The starting design was a nanobody that the modelling could not place on its target with any confidence. That target was an intracellular sulfur oxidation protein of the DsrE/DsrF family, from Cyclobacteriaceae.

Target: MKIIGSIFFLFICFKTSLFAQHIGLDPIVPGFGMVFQIPEATEVPDPDQEFKIIIDLVSAADNPLQVNRMVDNIARMLNLHGVGGVKKEQLNVKVAVHGGAIYSILNNAYYQKLYGVDNPNLSTYEALKQAGVEFSICGQSLIARGMEPSDMWQGAEMALSMLTTLTKYVPQGYMLMRF

Starting nanobody: QVQLVESGGGLVQPGGSLRLSCAASGFTFSSDSNYLMGWFRQAPGQGLEAVAALYLGDGDTYYADSVKGRFTISRDNSKNTLYLQMNSLRAEDTAVYYCAAGKIDRGPPVPTYDYWGQGTLVTVSS

This is the structural model for those sequences.
Amino acid sequence: MKIIGSIFFLFICFKTSLFAQHIGLDPIVPGFGMVFQIPEATEVPDPDQEFKIIIDLVSAADNPLQVNRMVDNIARMLNLHGVGGVKKEQLNVKVAVHGGAIYSILNNAYYQKLYGVDNPNLSTYEALKQAGVEFSICGQSLIARGMEPSDMWQGAEMALSMLTTLTKYVPQGYMLMRF
Amino acid sequence: QVQLVESGGGLVQPGGSLRLSCAASGFTFSSDSNYLMGWFRQAPGQGLEAVAALYLGDGDTYYADSVKGRFTISRDNSKNTLYLQMNSLRAEDTAVYYCAAGKIDRGPPVPTYDYWGQGTLVTVSS
Repeated sequence: MKIIGSIFFLFICFKTSLFAQHIGLDPIVPGFGMVFQIPEATEVPDPDQEFKIIIDLVSAADNPLQVNRMVDNIARMLNLHGVGGVKKEQLNVKVAVHGGAIYSILNNAYYQKLYGVDNPNLSTYEALKQAGVEFSICGQSLIARGMEPSDMWQGAEMALSMLTTLTKYVPQGYMLMRF
Repeated sequence: QVQLVESGGGLVQPGGSLRLSCAASGFTFSSDSNYLMGWFRQAPGQGLEAVAALYLGDGDTYYADSVKGRFTISRDNSKNTLYLQMNSLRAEDTAVYYCAAGKIDRGPPVPTYDYWGQGTLVTVSS
């Protein structure tokens, strides 16, 4: 009977498809922000679209020994577009760091002063910068905390404020995301 | 009031092992999960060096580059005790070792480690 053989073949094919769904990918930011392929997805990025994104990065982390989840999520966002066929050159990403996220962008000397450890976020920030992401730090947030620009990771630009950074770029077509 | 008491220091030959203990009181490892625990050391005539840290909330650890692969920080919640297992000891590991603790605070940017033990001496000598 042909019916039993067909059912057995379908079961084997489903097993191999399930294993493929769990492969971790990081095509835009290698080594950071690993994401999964979703073979069933039909709602995917347009691979020919130019993306302009400005991120309001405000979220604090609870664990100073780990990368801030929202900093990692920036890498994940880039990698998700890459999984969808978007090339690095199509992604125009700016990040405005303020509020509780200020602690994620401290240099190692200051992070050591606070926590006795090197800043675990810095390798993620370096990888994001290498991927073309531009960072700015809210100067108002530094003053409010008694911090100086020299206390920060030097790969970021010092901004007057996060608010004025947003009002500069959003009218230029940057989509605002809050992290 | 929080107290930290180190023990387990002593004289050991190069390549040897020691396990340091830090008995904590005034807070509990199982219920006060927002504490950062650390081991620091100070060699004669040197500044204080961070050696290892452990976050009580999820057990994540950090090690200074000079001790990675040789030292292991751990805890026993039932004994309210932090440990530092030191293997493959070298002469440059000779120092007074301090246990330290502090609550992680999103307020003023001040050092986290508010509480310190009295220290235990480790001497690595042939």

Every structure and outcome here was computed, and none was checked by experiment. Residues are numbered sequentially along each chain, not by an antibody scheme. Each variant was made from, and compared with, the best design so far, called the incumbent.

## Variant 1: L36I

The CDR1 swap L36I scored below the starting design. Isoleucine moved the side chain's branch closer to the backbone, but neither design had a reliable pose, so contacts could not explain the loss.

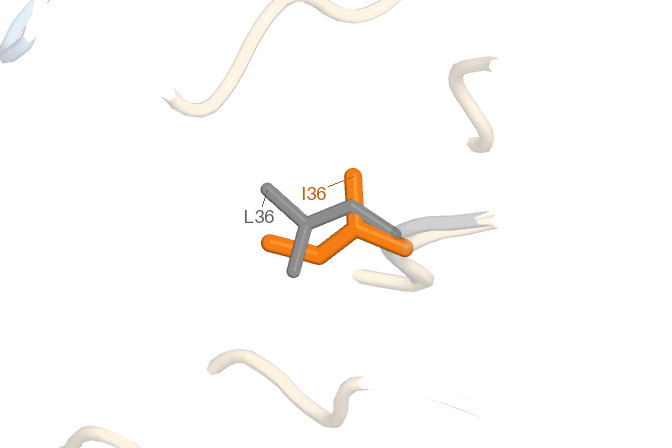
L36I, with the old binder laid onto the new pose; old side chains are gray, new ones orange and target residues blue, though none is close enough here. Each close-up shows one of several predicted models, with close polar atoms joined by dashes; the text counts only contacts that most of the models share.

## Variant 2: D60S

D60S, in CDR2, brought a large predicted gain and became the incumbent. The nanobody now had a credible pose, in which its Ser60 hydrogen-bonded to target Asn63 and Gln66 and lay against Leu65 and Gln66. A small, neutral hydroxyl probably suited this loop better than a carboxylate, which is costly to bury.

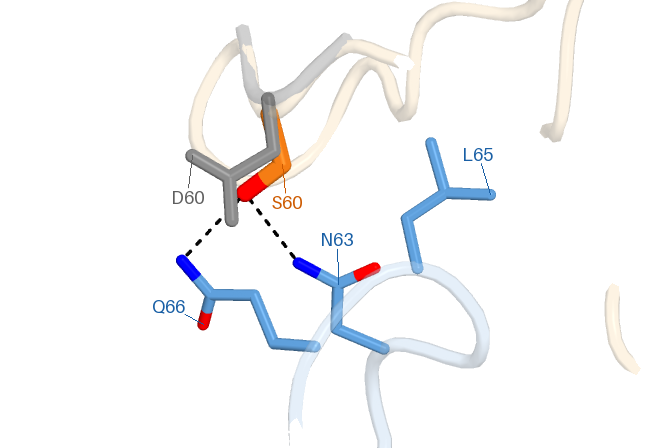
D60S beside target Asn63, Leu65 and Gln66.

## Variant 3: I104H

I104H, in CDR3, was predicted to diminish binding sharply. The binder's Ile104 had rested on target Pro64, and with histidine the pose became uncertain. A polar imidazole may have been a poor partner for the nonpolar proline ring.

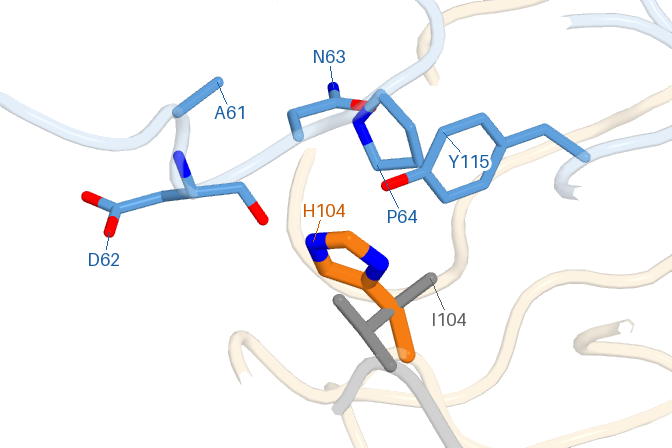
I104H with target Ala61 to Pro64 and Tyr115.

## Variant 4: Y113F

The CDR3 swap Y113F scored far below the incumbent. The binder's Tyr113 had packed against target Tyr115 and hydrogen-bonded to its backbone. Phenylalanine, lacking only the hydroxyl, left no dependable pose, suggesting that this bond helped anchor the loop.

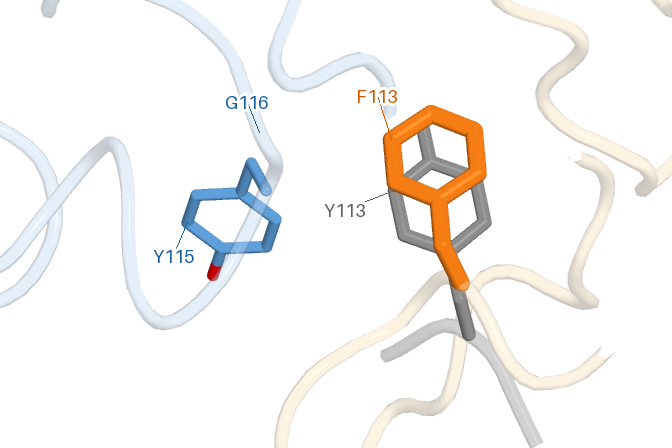
Y113F beside target Tyr115 and Gly116.

## Variant 5: D58R

D58R, in CDR2, gave a large predicted loss. The binder's Asp58 had hydrogen-bonded to target Asn63, whereas the variant could not be placed reliably. Arginine, longer and oppositely charged, presumably could not reproduce that short link.

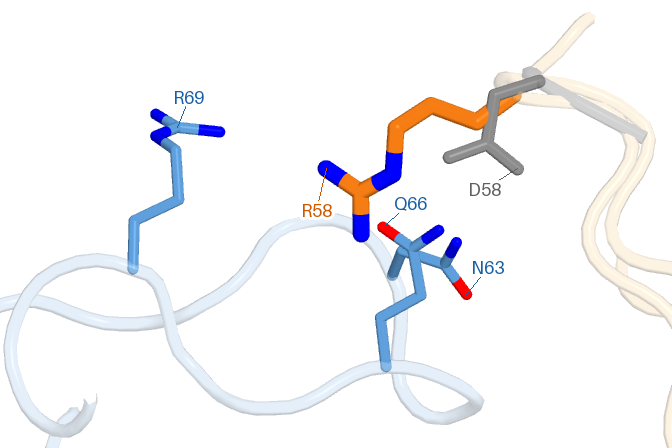
D58R laid onto the earlier pose, with target Asn63, Gln66 and Arg69.

## Variant 6: R106L and T112M

Together, the CDR3 swaps R106L and T112M scored about level with the incumbent and were not kept. The binder's Arg106 had touched target Ala60 and hydrogen-bonded to the Ala61 backbone; leucine instead lay against target Ala61, Asp62, Pro64 and Tyr115. The binder's Met112 kept the backbone-to-backbone bond with target Leu114 but traded threonine's additional bond for contact with Tyr115.

Elsewhere, the binder's Leu36 and Tyr55 lost packing, and its Ser60 lost the bond to target Gln66. These gains and losses may have cancelled.

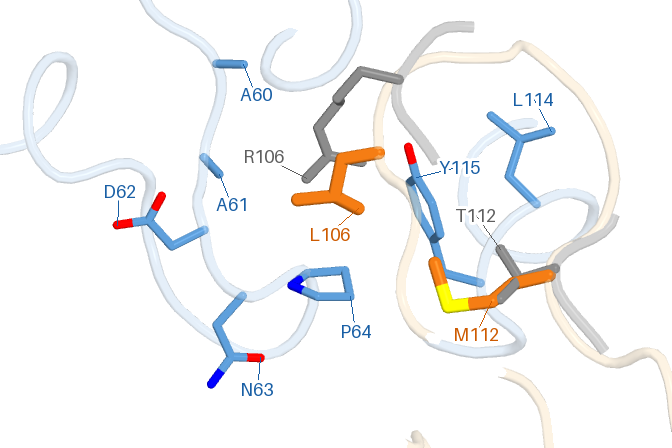
R106L and T112M with target Ala60 to Pro64, Leu114 and Tyr115.

## Variant 7: L54I and P111K

Pairing L54I in CDR2 with P111K in CDR3 produced a large predicted loss. Binder position 54 only grazed target Leu65 either way. Its Pro111 had brushed target Lys113 and Leu114, while lysine brushed just the latter. Such faint contacts did not explain the drop, and neither swap was tested alone.

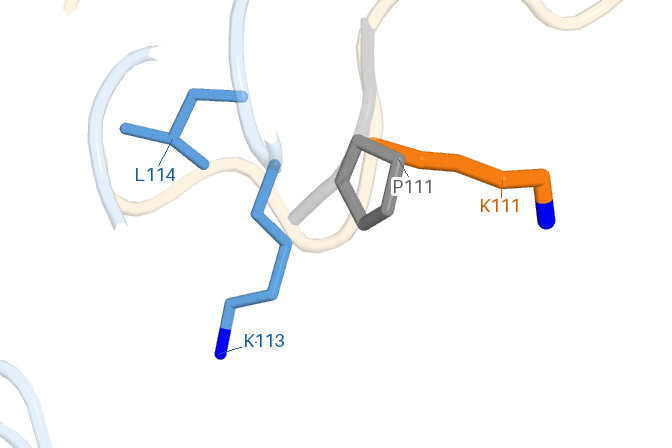
P111K near target Lys113 and Leu114.

## Variant 8: G107R and T112V

G107R and T112V, both in CDR3, were together predicted to boost binding and were carried forward. The binder's Val112 retained the main-chain bond with target Leu114, gave up threonine's extra bond and packed against Tyr115. Its Gly107 backbone had hydrogen-bonded to target Tyr103, which arginine hardly reached.

The binder's Tyr62 also gained a hydrogen bond to target Gln112, while its Pro109 eased away from target Tyr103 and Met147. Valine, shaped like threonine but nonpolar, plausibly suited the leucine and tyrosine patch, though the credit belonged to the pair.

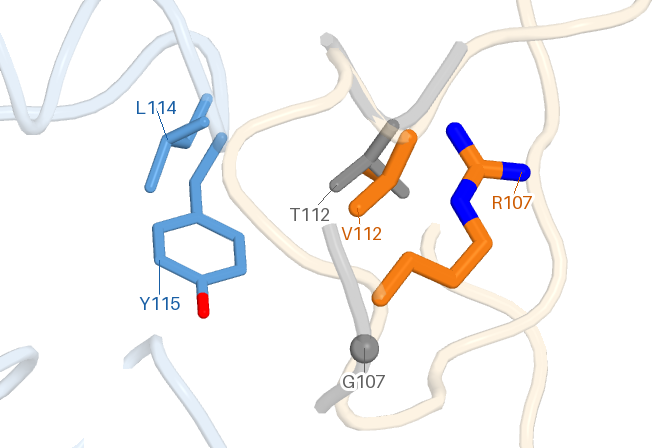
T112V and G107R with target Leu114 and Tyr115.

## Variant 9: Y113F

Y113F, made on the new incumbent, scored below it. This time a pose survived, with the binder's Phe113 against target Tyr115 and Gly116 but without the hydrogen bond. The binder's Leu36, Ala50 and Tyr55 also lost packing. Both tests therefore pointed to a role for the hydroxyl.

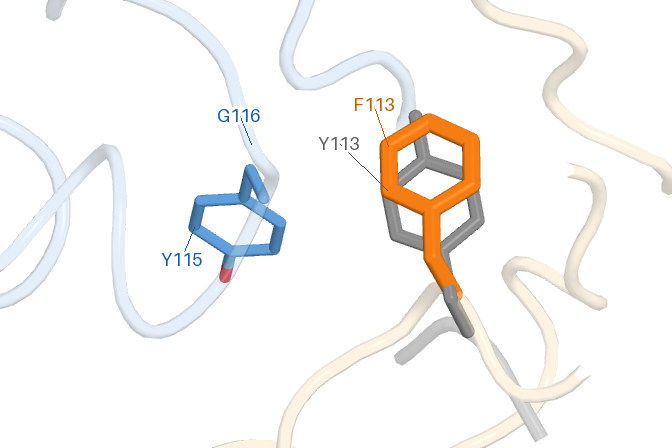
Y113F with target Tyr115 and Gly116.

## Variant 10: L36R and P109V

L36R in CDR1 with P109V in CDR3 scored far below the incumbent and left the pose unresolved. The binder's Leu36 had sat against target Leu65 and Tyr115, while its Pro109 made only glancing contacts. A charge in that nonpolar patch was a plausible cause, as was losing proline's stiffness.

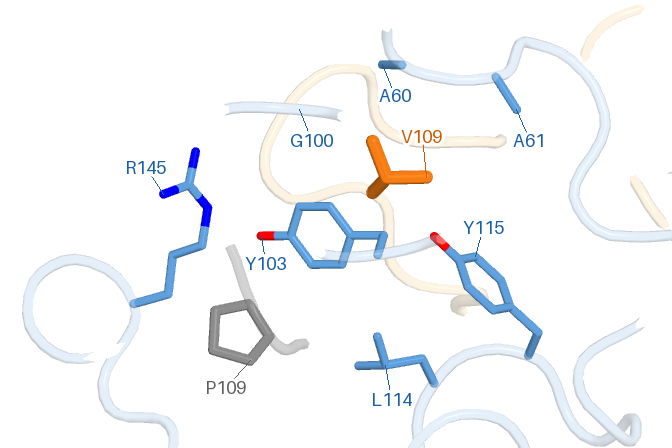
P109V laid onto the earlier pose, with target residues including Tyr103, Leu114, Tyr115 and Arg145.

## Variant 11: V110P

V110P, in CDR3, was predicted to diminish binding. Valine had only skimmed target Leu114, whereas proline packed against target Tyr110 and Lys113, and the binder's Tyr55 gained a hydrogen bond to the backbone of target Asp62. The added contacts did not account for the loss; proline may have constrained the loop unfavorably.

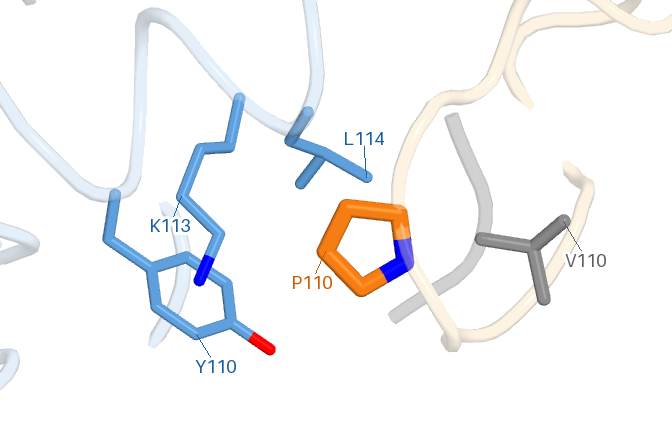
V110P beside target Tyr110, Lys113 and Leu114.

## Variant 12: T61I and Y113Q

Combining T61I in CDR2 with Y113Q in CDR3 led to a large predicted loss, with no trustworthy pose. The binder's Thr61 had scarcely met target Leu65, whereas its Tyr113 had both packed and bonded with target Tyr115. Losing tyrosine was the likelier cause, given the Y113F results, but the pair did not isolate it.

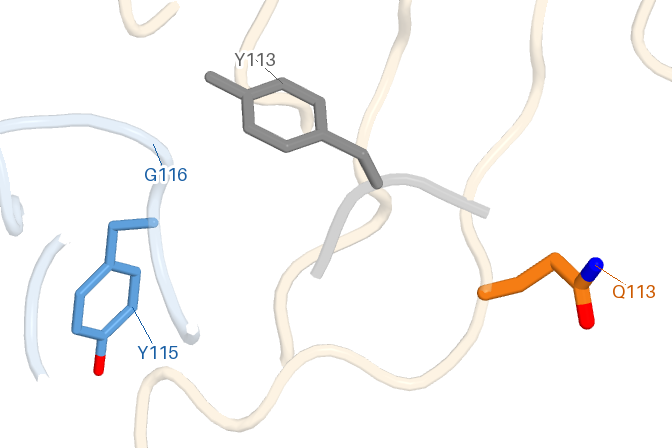
Y113Q laid onto the earlier pose, with target Tyr115 and Gly116.

## Variant 13: L36F and Y55E

L36F in CDR1 and Y55E in CDR2 were jointly predicted to diminish binding greatly. The binder's Leu36 had contacted target Leu65 and Tyr115, and its Tyr55 had covered target Asn63 and Leu65; afterwards no clear pose remained. Either phenylalanine's bulk or glutamate's charge could have disturbed the fit around target Leu65.

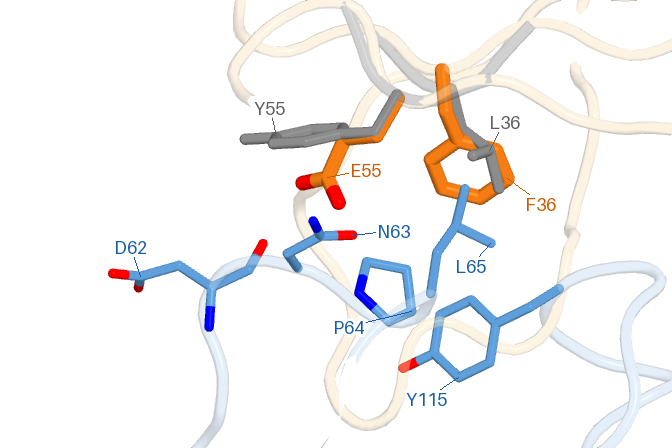
Y55E and L36F laid onto the earlier pose, with target Asp62 to Leu65 and Tyr115.

## Variant 14: L36Y and P111I

With L36Y in CDR1 and P111I in CDR3, the design scored far below the incumbent and lost its defined pose. Tyrosine may have been too large for leucine's place against target Leu65 and Tyr115. Alternatively, the binder's Pro111, despite only light contact with target Lys113 and Leu114, may have held CDR3 in shape.

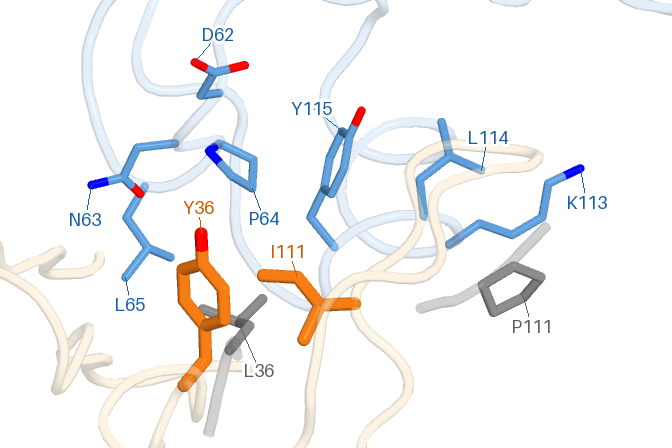
L36Y and P111I with target Asp62 to Leu65 and Lys113 to Tyr115.

## Variant 15: Y62H

Y62H, in CDR2, scored above the incumbent and replaced it. Tyrosine had hydrogen-bonded to target Gln112 and rested on Val117 and Asp118; histidine kept only the Val117 contact. The binder's Phe40 also left target Gly116, but its Leu36 and Tyr55 reached target Pro64, and Tyr55 bonded to the backbone of target Asp62. The smaller ring perhaps let the nanobody settle closer to that loop.

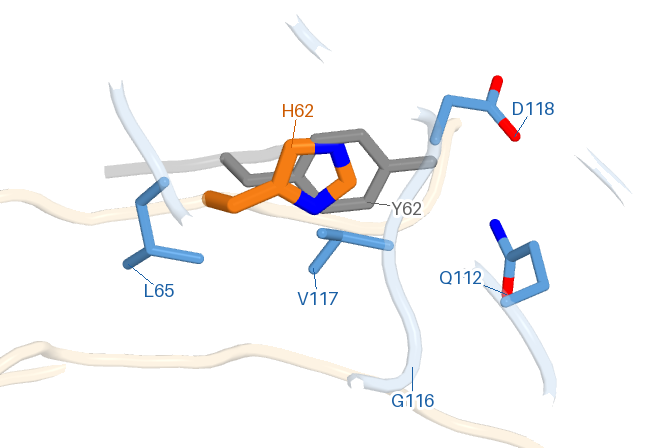
Y62H with target Leu65, Gln112 and Gly116 to Asp118.

## Variant 16: Y55L

The CDR2 swap Y55L brought a large predicted loss. Tyrosine had lain along target Asp62 to Leu65 and hydrogen-bonded to the Asp62 backbone, whereas leucine reached only Asn63. The binder's Leu36 and Ile104 also lost contacts. New packing by its Phe40 and Pro111, and separation of its Arg107 from the like-charged target Arg145, apparently could not compensate.

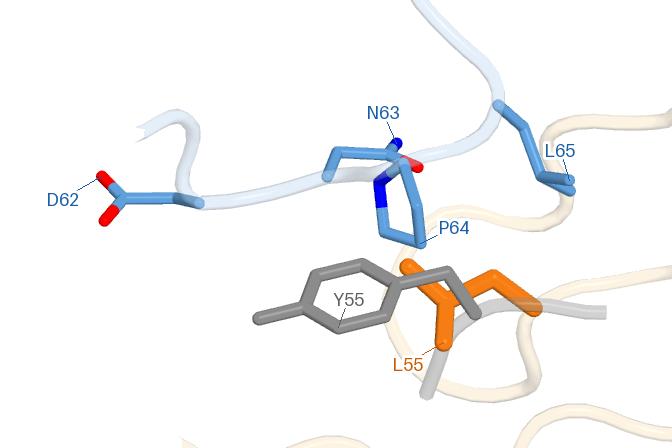
Y55L beside target Asp62 to Leu65.

## What the target wanted

The best design was variant 15, carrying D60S, Y62H, G107R and T112V. It scored far above the start and had a confidently predicted interface.

Final nanobody: QVQLVESGGGLVQPGGSLRLSCAASGFTFSSDSNYLMGWFRQAPGQGLEAVAALYLGDGSTHYADSVKGRFTISRDNSKNTLYLQMNSLRAEDTAVYYCAAGKIDRRPPVPVYDYWGQGTLVTVSS

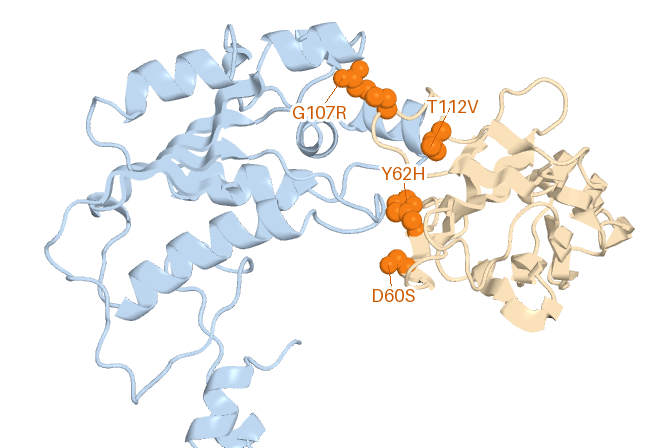
The final complex, with the target pale blue, the binder pale orange and side chains differing from the start as orange spheres.

The predictions favored a binder that engaged two target patches. At the loop from Asp62 to Gln66, they favored a small, neutral hydrogen-bonding residue at binder position 60, aspartate at 58, tyrosine at 55 and nonpolar isoleucine at 104.

Around target Leu114 to Val117, they favored tyrosine with its hydroxyl at binder position 113, histidine over tyrosine at 62 and valine over proline at 110. The binder's Val112 supplied packing and a backbone bond, although its benefit was seen only alongside Arg107, which in the final model bonded to the backbone of target Ala144. The binder's Leu36 bridged both patches, and every variant replacing it scored lower, though only isoleucine was tried alone.

The predictions argued against aspartate at binder position 60, arginine at 58, histidine at 104, and giving up the tyrosines at 55 and 113. Extra contacts alone did not ensure a predicted gain.